# Side-chain edits in a minibinder against a Pseudomonas carbohydrate-binding module protein

The target was a protein from an unclassified Pseudomonas, annotated as containing a putative glycosyl hydrolase family 98 carbohydrate-binding module. Its site was a surface of strands bordered by loops.

Target sequence: MNTKLIDETTFDEEEWNGWYADSAYPMEIVKQGSRYYAQPGPTSPSAIAVLTKHFSLKHGEEHLFQLRYKATVDAWYTLYFDQRTLTSVELKKTSEATISVPFKLVESEGGPGSLRIQIQPPPDSRNDAVAIDTLYLAAVSR

Starting binder, 71 residues: MTPEEKEISWQAQALVPMGLHALKLLKNANDAQAREFKRQIEEALDNVAKGLDLAEAAETLYKVFWAVKKR

A model of the two together, with the target as the first chain:
Amino acid sequence: MNTKLIDETTFDEEEWNGWYADSAYPMEIVKQGSRYYAQPGPTSPSAIAVLTKHFSLKHGEEHLFQLRYKATVDAWYTLYFDQRTLTSVELKKTSEATISVPFKLVESEGGPGSLRIQIQPPPDSRNDAVAIDTLYLAAVSR
Amino acid sequence: MTPEEKEISWQAQALVPMGLHALKLLKNANDAQAREFKRQIEEALDNVAKGLDLAEAAETLYKVFWAVKKR
Repeated sequence: MNTKLIDETTFDEEEWNGWYADSAYPMEIVKQGSRYYAQPGPTSPSAIAVLTKHFSLKHGEEHLFQLRYKATVDAWYTLYFDQRTLTSVELKKTSEATISVPFKLVESEGGPGSLRIQIQPPPDSRNDAVAIDTLYLAAVSR
Repeated sequence: MTPEEKEISWQAQALVPMGLHALKLLKNANDAQAREFKRQIEEALDNVAKGLDLAEAAETLYKVFWAVKKR
């Protein structure tokens, strides 16, 4: 099994690397020690995090998307490609974890599209309740 | 469908697993609060399936799921 890196975002030096926030839920990058995290900003009306990035991916090719994060509460994680839900699962609170989502695009989905992550902690959570350290996308071949 | 309507629809559909998880957590609960949570979730899931009141359904699934988790 071989992986080919398509994209890796660590938010180092406050770089978004093409990820952008939903205007309803402003995001910020914060430095904590030597690491950078993307999290809801101080002006956001809630601790919901939504980030989107555009990619041009091949249908039929296996892909792997990884989210590395920390969380002081449980939260709900949804990953979309365009209009299709790739996963919708609970994240458990943790000092650090990586969750991996393998996916394959059907023929009608190949080419330009978007990945969107959405993380929904409980209502009234602090804006730093879930913080994203790394977003990683690769193609996987046999 | 407008782009906004498509986004609301697929966002609400993505929360169906959240609603189903809440019903699983409630399956053996029979108090008045649990019955009301079940009613709200079932109505929201039905609305998602019918494509009705999708923004309200999504908000209900989100808020009620976390209320169930606090029990």

All structures and outcomes below were computed predictions, and none was measured in a laboratory.

The target's strands presented Trp76, Tyr80, Ser88, Glu90 and Arg116, with Asp74, Gln83 and Pro121 to Asp124 in the loops. The binder met them with helices 1 and 3. Each step was compared with the current lead, initially the starting design.

## Helix 2 and the charged contacts

The first step was Phe37→Leu, and predicted affinity turned out lower. Neither side chain, on binder helix 2, kept steady contact with the target, although binder Trp66 gained a hydrogen bond to the backbone of target Pro121. The contacts did not explain the loss; a smaller residue may have altered the binder's own packing.

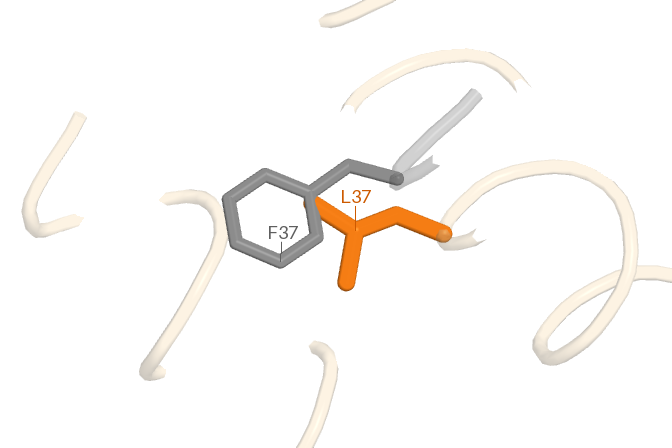
Phe37→Leu, with no target residue close enough to draw; close-ups show the old side chain in gray, the new in orange and target residues in blue. Throughout, dashed lines are the polar contacts of just the one model drawn; some don't hold up in repeat predictions, and the text doesn't count them.

For Gln11→Asn/Lys69→Asp, the predicted binding outlook was strongly negative, and the binder could not be placed reliably. Gln11 on helix 1 had only grazed target Tyr80, whereas Lys69 on helix 3 had formed salt bridges with target Asp74 and Glu90, near the like-charged Lys92. An aspartate would be expected to repel those acids, though the edits were not separated.

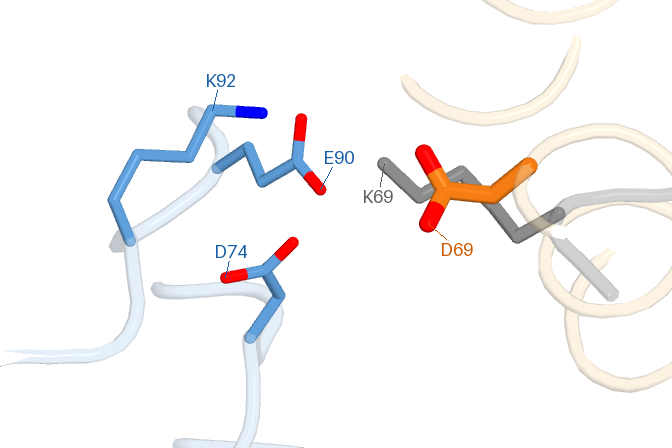
Lys69→Asp beside target Asp74, Glu90 and Lys92.

After Lys6→Arg, the binder was predicted to bind more loosely. Lys6, early in helix 1, had brushed target Gln83, while arginine found no lasting partner. The charge was preserved, and so marginal a contact offered little explanation.

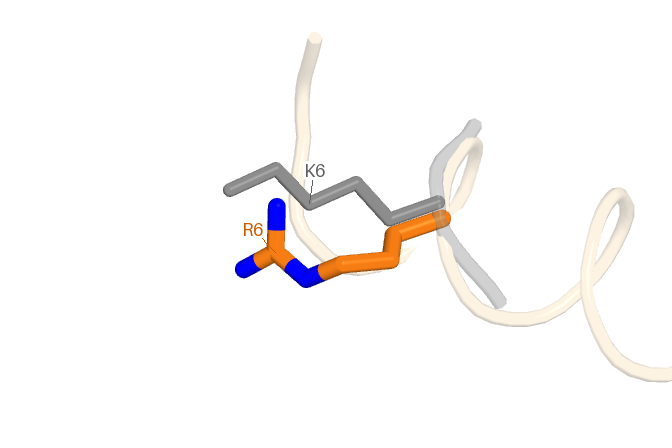
Lys6→Arg, with the earlier binder laid onto the new pose and no target residue near enough to draw.

Glu7→Met impaired predicted binding. The binder's glutamate had formed a salt bridge with target Arg116 while lying near the like-charged Asp22. Neutral methionine removed both interactions and only skimmed Arg116, suggesting that the bridge was worth more than the repulsion cost.

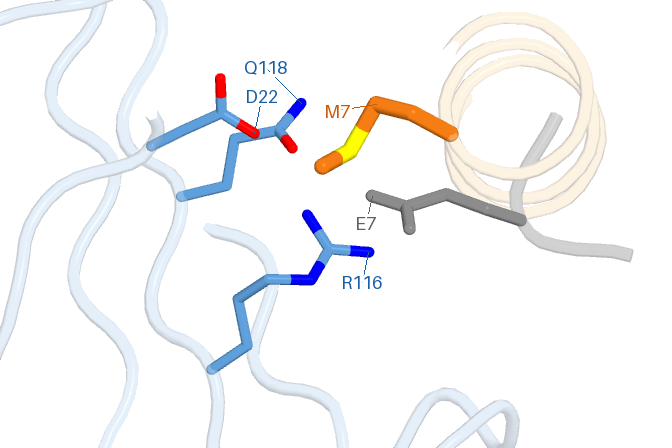
Glu7→Met near target Asp22, Arg116 and Gln118.

## Helix 1 at target Ser88

The model estimated that Pro17→Arg greatly diminished binding. Binder Pro17 had rested against target Ser88, and the arginine variant had no dependable placement. A long, charged side chain may have been hard to accommodate where a compact, nonpolar ring had sat.

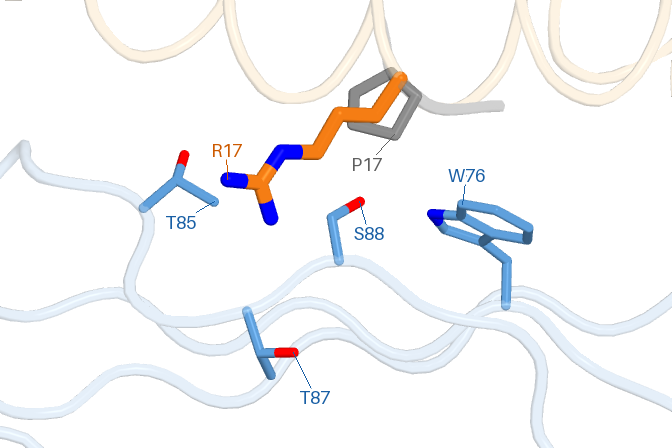
Pro17→Arg near target Trp76, Thr85 and Ser88.

Computed binding after Pro17→Lys was weaker, though the drop was smaller than with arginine. Lysine kept the contact with target Ser88, perhaps because its slimmer chain fitted more easily. Both results were consistent with a position that disfavored long, charged residues.

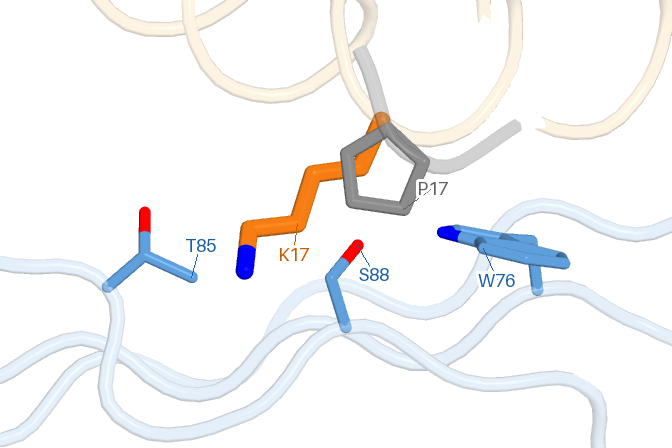
Pro17→Lys near target Trp76, Thr85 and Ser88.

## Helix 3 and the strands around target Trp76

Predicted affinity following Tyr62→Ser/Lys69→Arg was lower, and the pose was uncertain. Binder Tyr62 had packed against target Ile48, Gln120 and Pro123 and hydrogen-bonded to the Pro121 backbone, a span that serine would be too short to cover. Arginine retained the charge that had paired with target Asp74 and Glu90, so losing the ring was a plausible but untested cause.

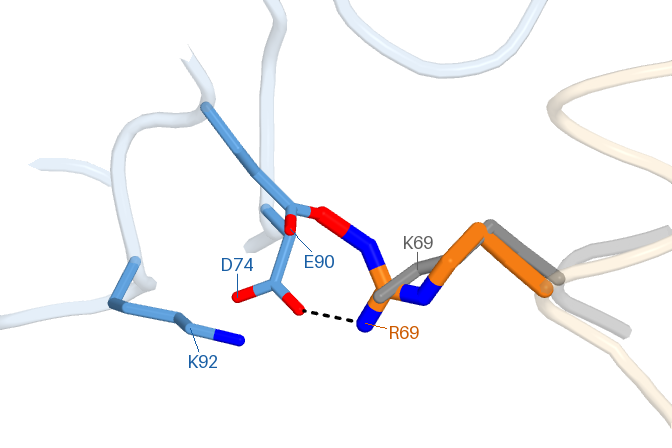
Lys69→Arg with target Asp74, Glu90 and Lys92.

The computed outlook for Leu15→Phe/Lys69→His was negative. Binder Leu15 had lightly touched target Trp76, Thr78 and Gln120, and phenylalanine settled against Gln120. His69 lay against target Asp74 and hydrogen-bonded to Glu90, but the salt bridges were gone. Mostly neutral histidine probably suited these acids less well, although the phenylalanine may also have contributed.

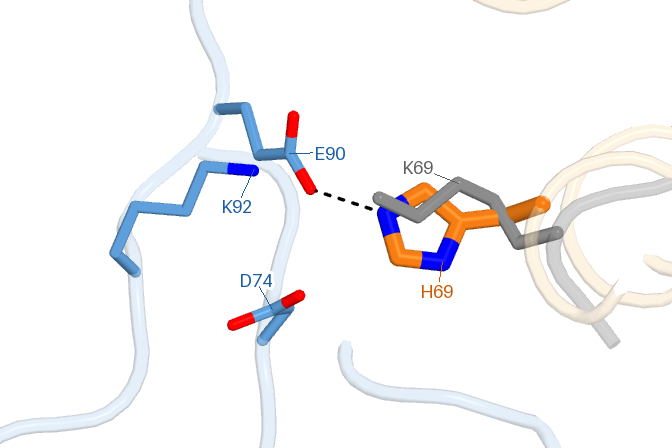
Lys69→His with target Asp74, Glu90 and Lys92.

With Met18→Arg/His21→Arg, the binder was expected to bind far more loosely. Both original residues had lain against target Trp76, and the variant yielded no trustworthy pose. Arginine can stack on tryptophan, but two on adjacent helical turns may have brought too much bulk and charge.

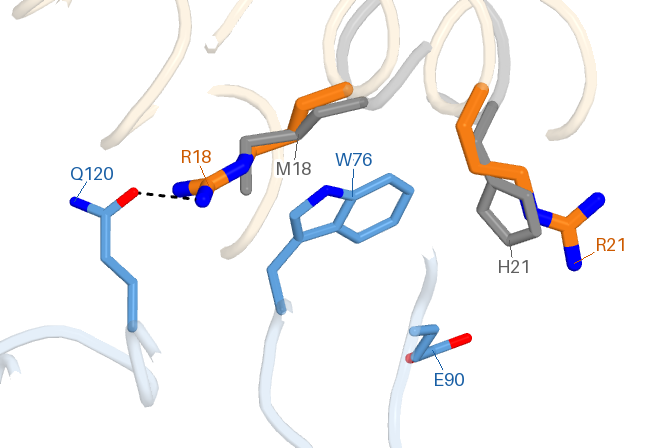
Met18→Arg/His21→Arg around target Trp76, Glu90 and Gln120.

Pro17→Asp/Lys69→Ser severely impaired predicted binding and left the binder's position unresolved. The step put a charge where proline had met target Ser88 and removed the amine that had bridged target Asp74 and Glu90. Either change could have accounted for the decline.

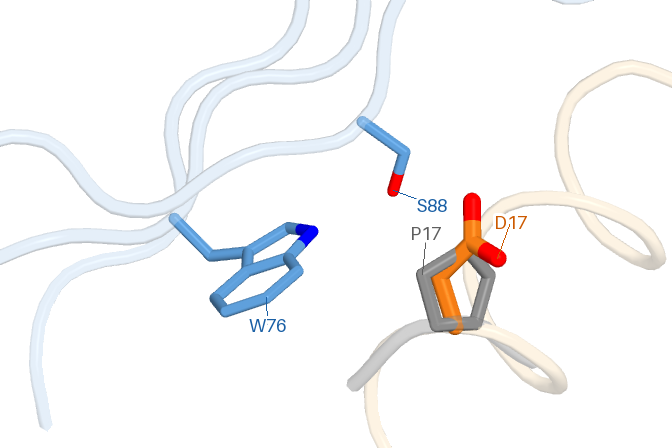
Pro17→Asp near target Trp76 and Ser88, with the variant laid onto the earlier design's pose.

By the model's estimate, Phe65→Tyr left binding about unchanged. The ring on helix 3 stayed against target Trp76, and its new hydroxyl allowed a hydrogen bond to Glu90. Elsewhere, binder Trp66 gained a hydrogen bond to the target Gln120 backbone, while binder Trp10 lost its packing on target Tyr80. These changes may have canceled, and the edit was not retained.

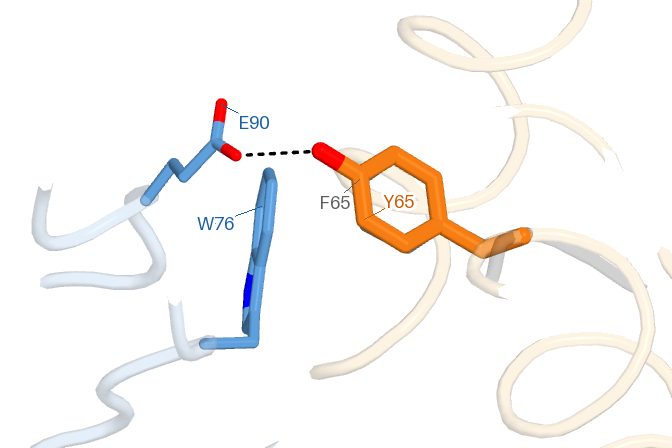
Phe65→Tyr beside target Trp76 and Glu90.

Modelled binding after Lys6→Gln/Met18→Leu was weaker, with no reliable pose. Binder Lys6 had been peripheral, near target Gln83, whereas Met18 had packed against target Trp76. Branched leucine might follow that ring less well than flexible methionine, but the earlier decline at position 6 left both edits under suspicion.

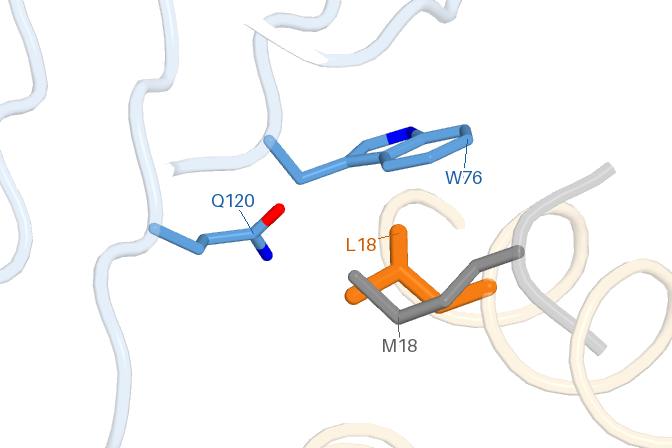
Met18→Leu near target Trp76 and Gln120.

Predicted affinity following His21→Ser/Ala32→Pro turned out higher. Serine preserved histidine's contact with target Trp76 using a smaller side chain, and position 32 on helix 2 made no persistent target contact before or after. Reduced crowding or a stiffer binder backbone were possible explanations, but the contacts established neither. Both edits were carried forward in what became the current lead.

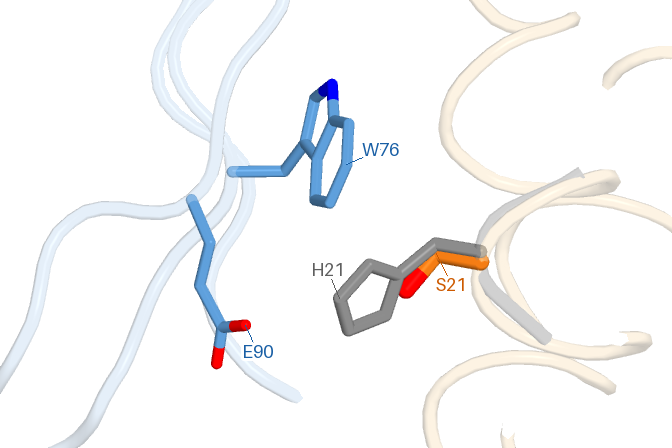
His21→Ser beside target Trp76 and Glu90.

## The surface around target Tyr80 and Arg116

For Glu7→Arg/Lys70→Arg, the predicted outlook was unfavorable. Binder Arg7 formed a salt bridge with target Asp22, but now faced Arg116 with a like charge instead of pairing with it. On helix 3, Lys70 had bridged to target Asp124 in the current lead, while Arg70 merely grazed Pro123. The result agreed with a preference for an acid at position 7, though the loss at position 70 could also have mattered.

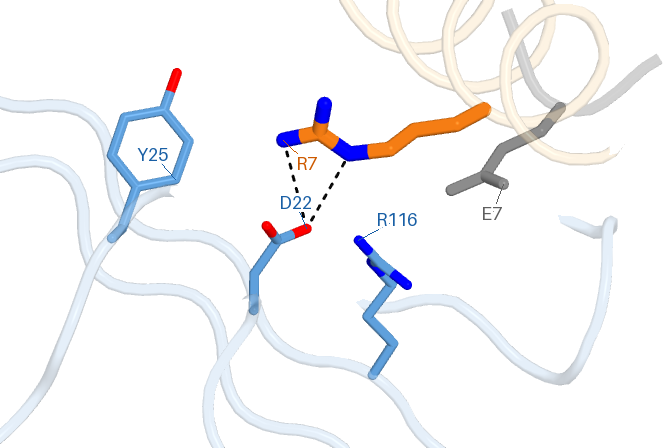
Glu7→Arg among target Asp22, Tyr25 and Arg116.

After Gln11→Met/Ala14→Arg, the binder was predicted to bind much more loosely. Gln11 had made glancing contacts with target Tyr80, Arg116 and Gln118, which methionine did not keep. Ala14 had nestled against target Tyr80 and Thr85, with a backbone hydrogen bond to Ser88. Arginine lay against Thr78 and Tyr80 without that bond, suggesting that its bulk hindered the helix's close approach, although it was not tested alone.

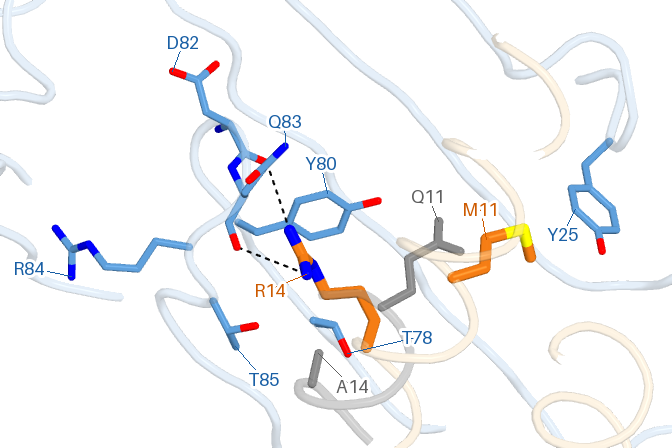
Ala14→Arg and Gln11→Met near target Thr78, Tyr80 and Thr85.

Trp10→His/Phe65→Tyr did not appreciably move predicted binding. In the current lead, binder Trp10 had packed against target Asp82 and Gln83; histidine kept only Gln83 but added a hydrogen bond to its backbone. Tyr65 again met target Trp76 and bonded to Glu90. Since that edit had been neutral earlier, position 10 appeared to tolerate a smaller, polar ring. Neither edit was kept.

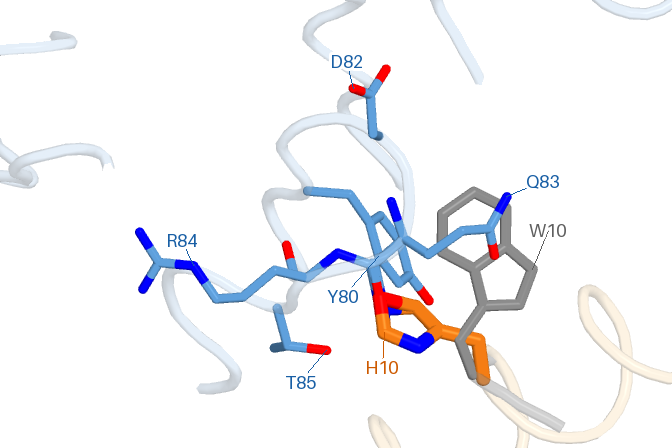
Trp10→His near target Tyr80, Asp82 and Gln83.

The model estimated that Trp10→Tyr boosted binding. Where tryptophan had lain against target Asp82 and Gln83, tyrosine packed against Tyr80, Gln83 and Arg116 and hydrogen-bonded to both Arg116 and the Asp82 backbone. A ring tipped with a hydroxyl apparently matched this partly aromatic, partly polar patch better than tryptophan or histidine. The edit was adopted into the current lead.

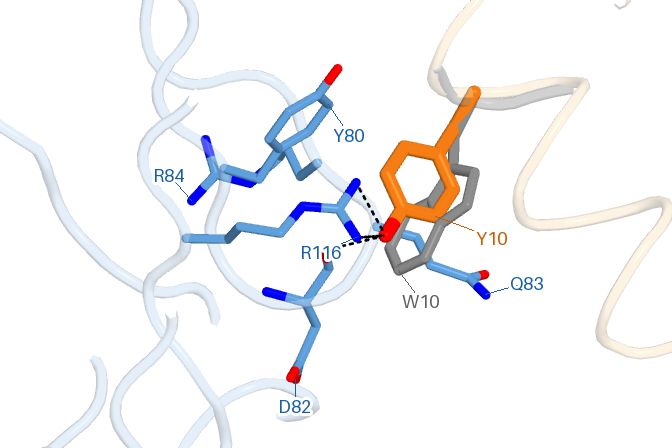
Trp10→Tyr among target Tyr80, Asp82, Gln83 and Arg116.

## The contacts flanking target Trp76

Computed binding after Leu15→Ile/Phe65→Tyr was much weaker. Binder Leu15 had brushed target Trp76, Thr78 and Gln120, and isoleucine retained only a faint contact with Gln120. Tyr65 kept the packing on Trp76 and added its usual bond to Glu90. Its earlier neutrality pointed toward isoleucine, whose branching near the backbone may have disturbed helix packing, but these small contact changes did not explain so large a drop.

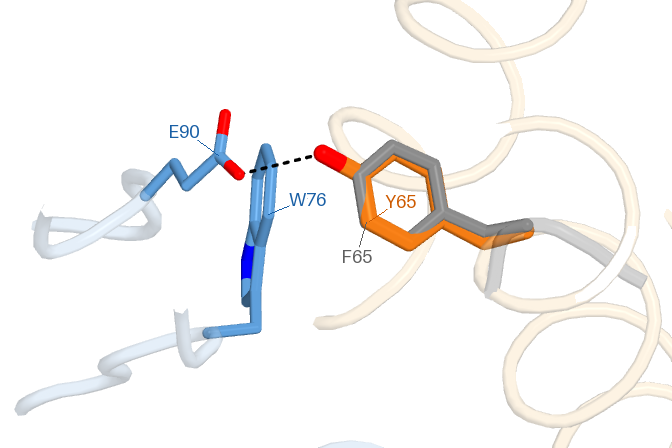
Phe65→Tyr against target Trp76 and Glu90.

## The resulting interface

The best design carried Trp10→Tyr/His21→Ser/Ala32→Pro. It was predicted to bind far better than the starting design, and its interface was modelled with confidence.

Final binder: MTPEEKEISYQAQALVPMGLSALKLLKNANDPQAREFKRQIEEALDNVAKGLDLAEAAETLYKVFWAVKKR

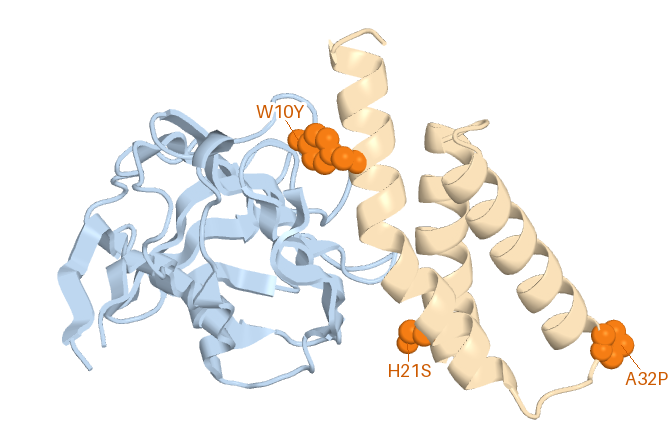
The whole final complex, with the target in pale blue, the binder in pale orange and side chains that differ from the start as orange spheres.

On binder helix 1, the predictions favored an acid at position 7 for target Arg116, and tyrosine at position 10 to pack and hydrogen-bond among target Tyr80, Asp82, Gln83 and Arg116. They favored compact Ala14 and Pro17 near target Ser88. Target Trp76 was covered by binder Met18, Ser21 and an aromatic ring at position 65, where tyrosine offered no advantage over phenylalanine. The benefit of Ser21 could not be separated from that of Pro32.

On helix 3, the favored design kept Tyr62 and Trp66 against the target's Pro121 to Pro123 loop, although Trp66 was never varied. It also kept Lys69 opposite target Asp74 and Glu90; every replacement fared worse, but always alongside another edit.

The predictions argued against charged residues at binder position 17, losing the charge pairs at 7 and 69, and, less certainly, arginine at 14, 18 or 21. They also favored leaving Lys6, Leu15 and Phe37 alone, since conservative edits at these positions accompanied weaker modelled binding despite little or no contact with the target.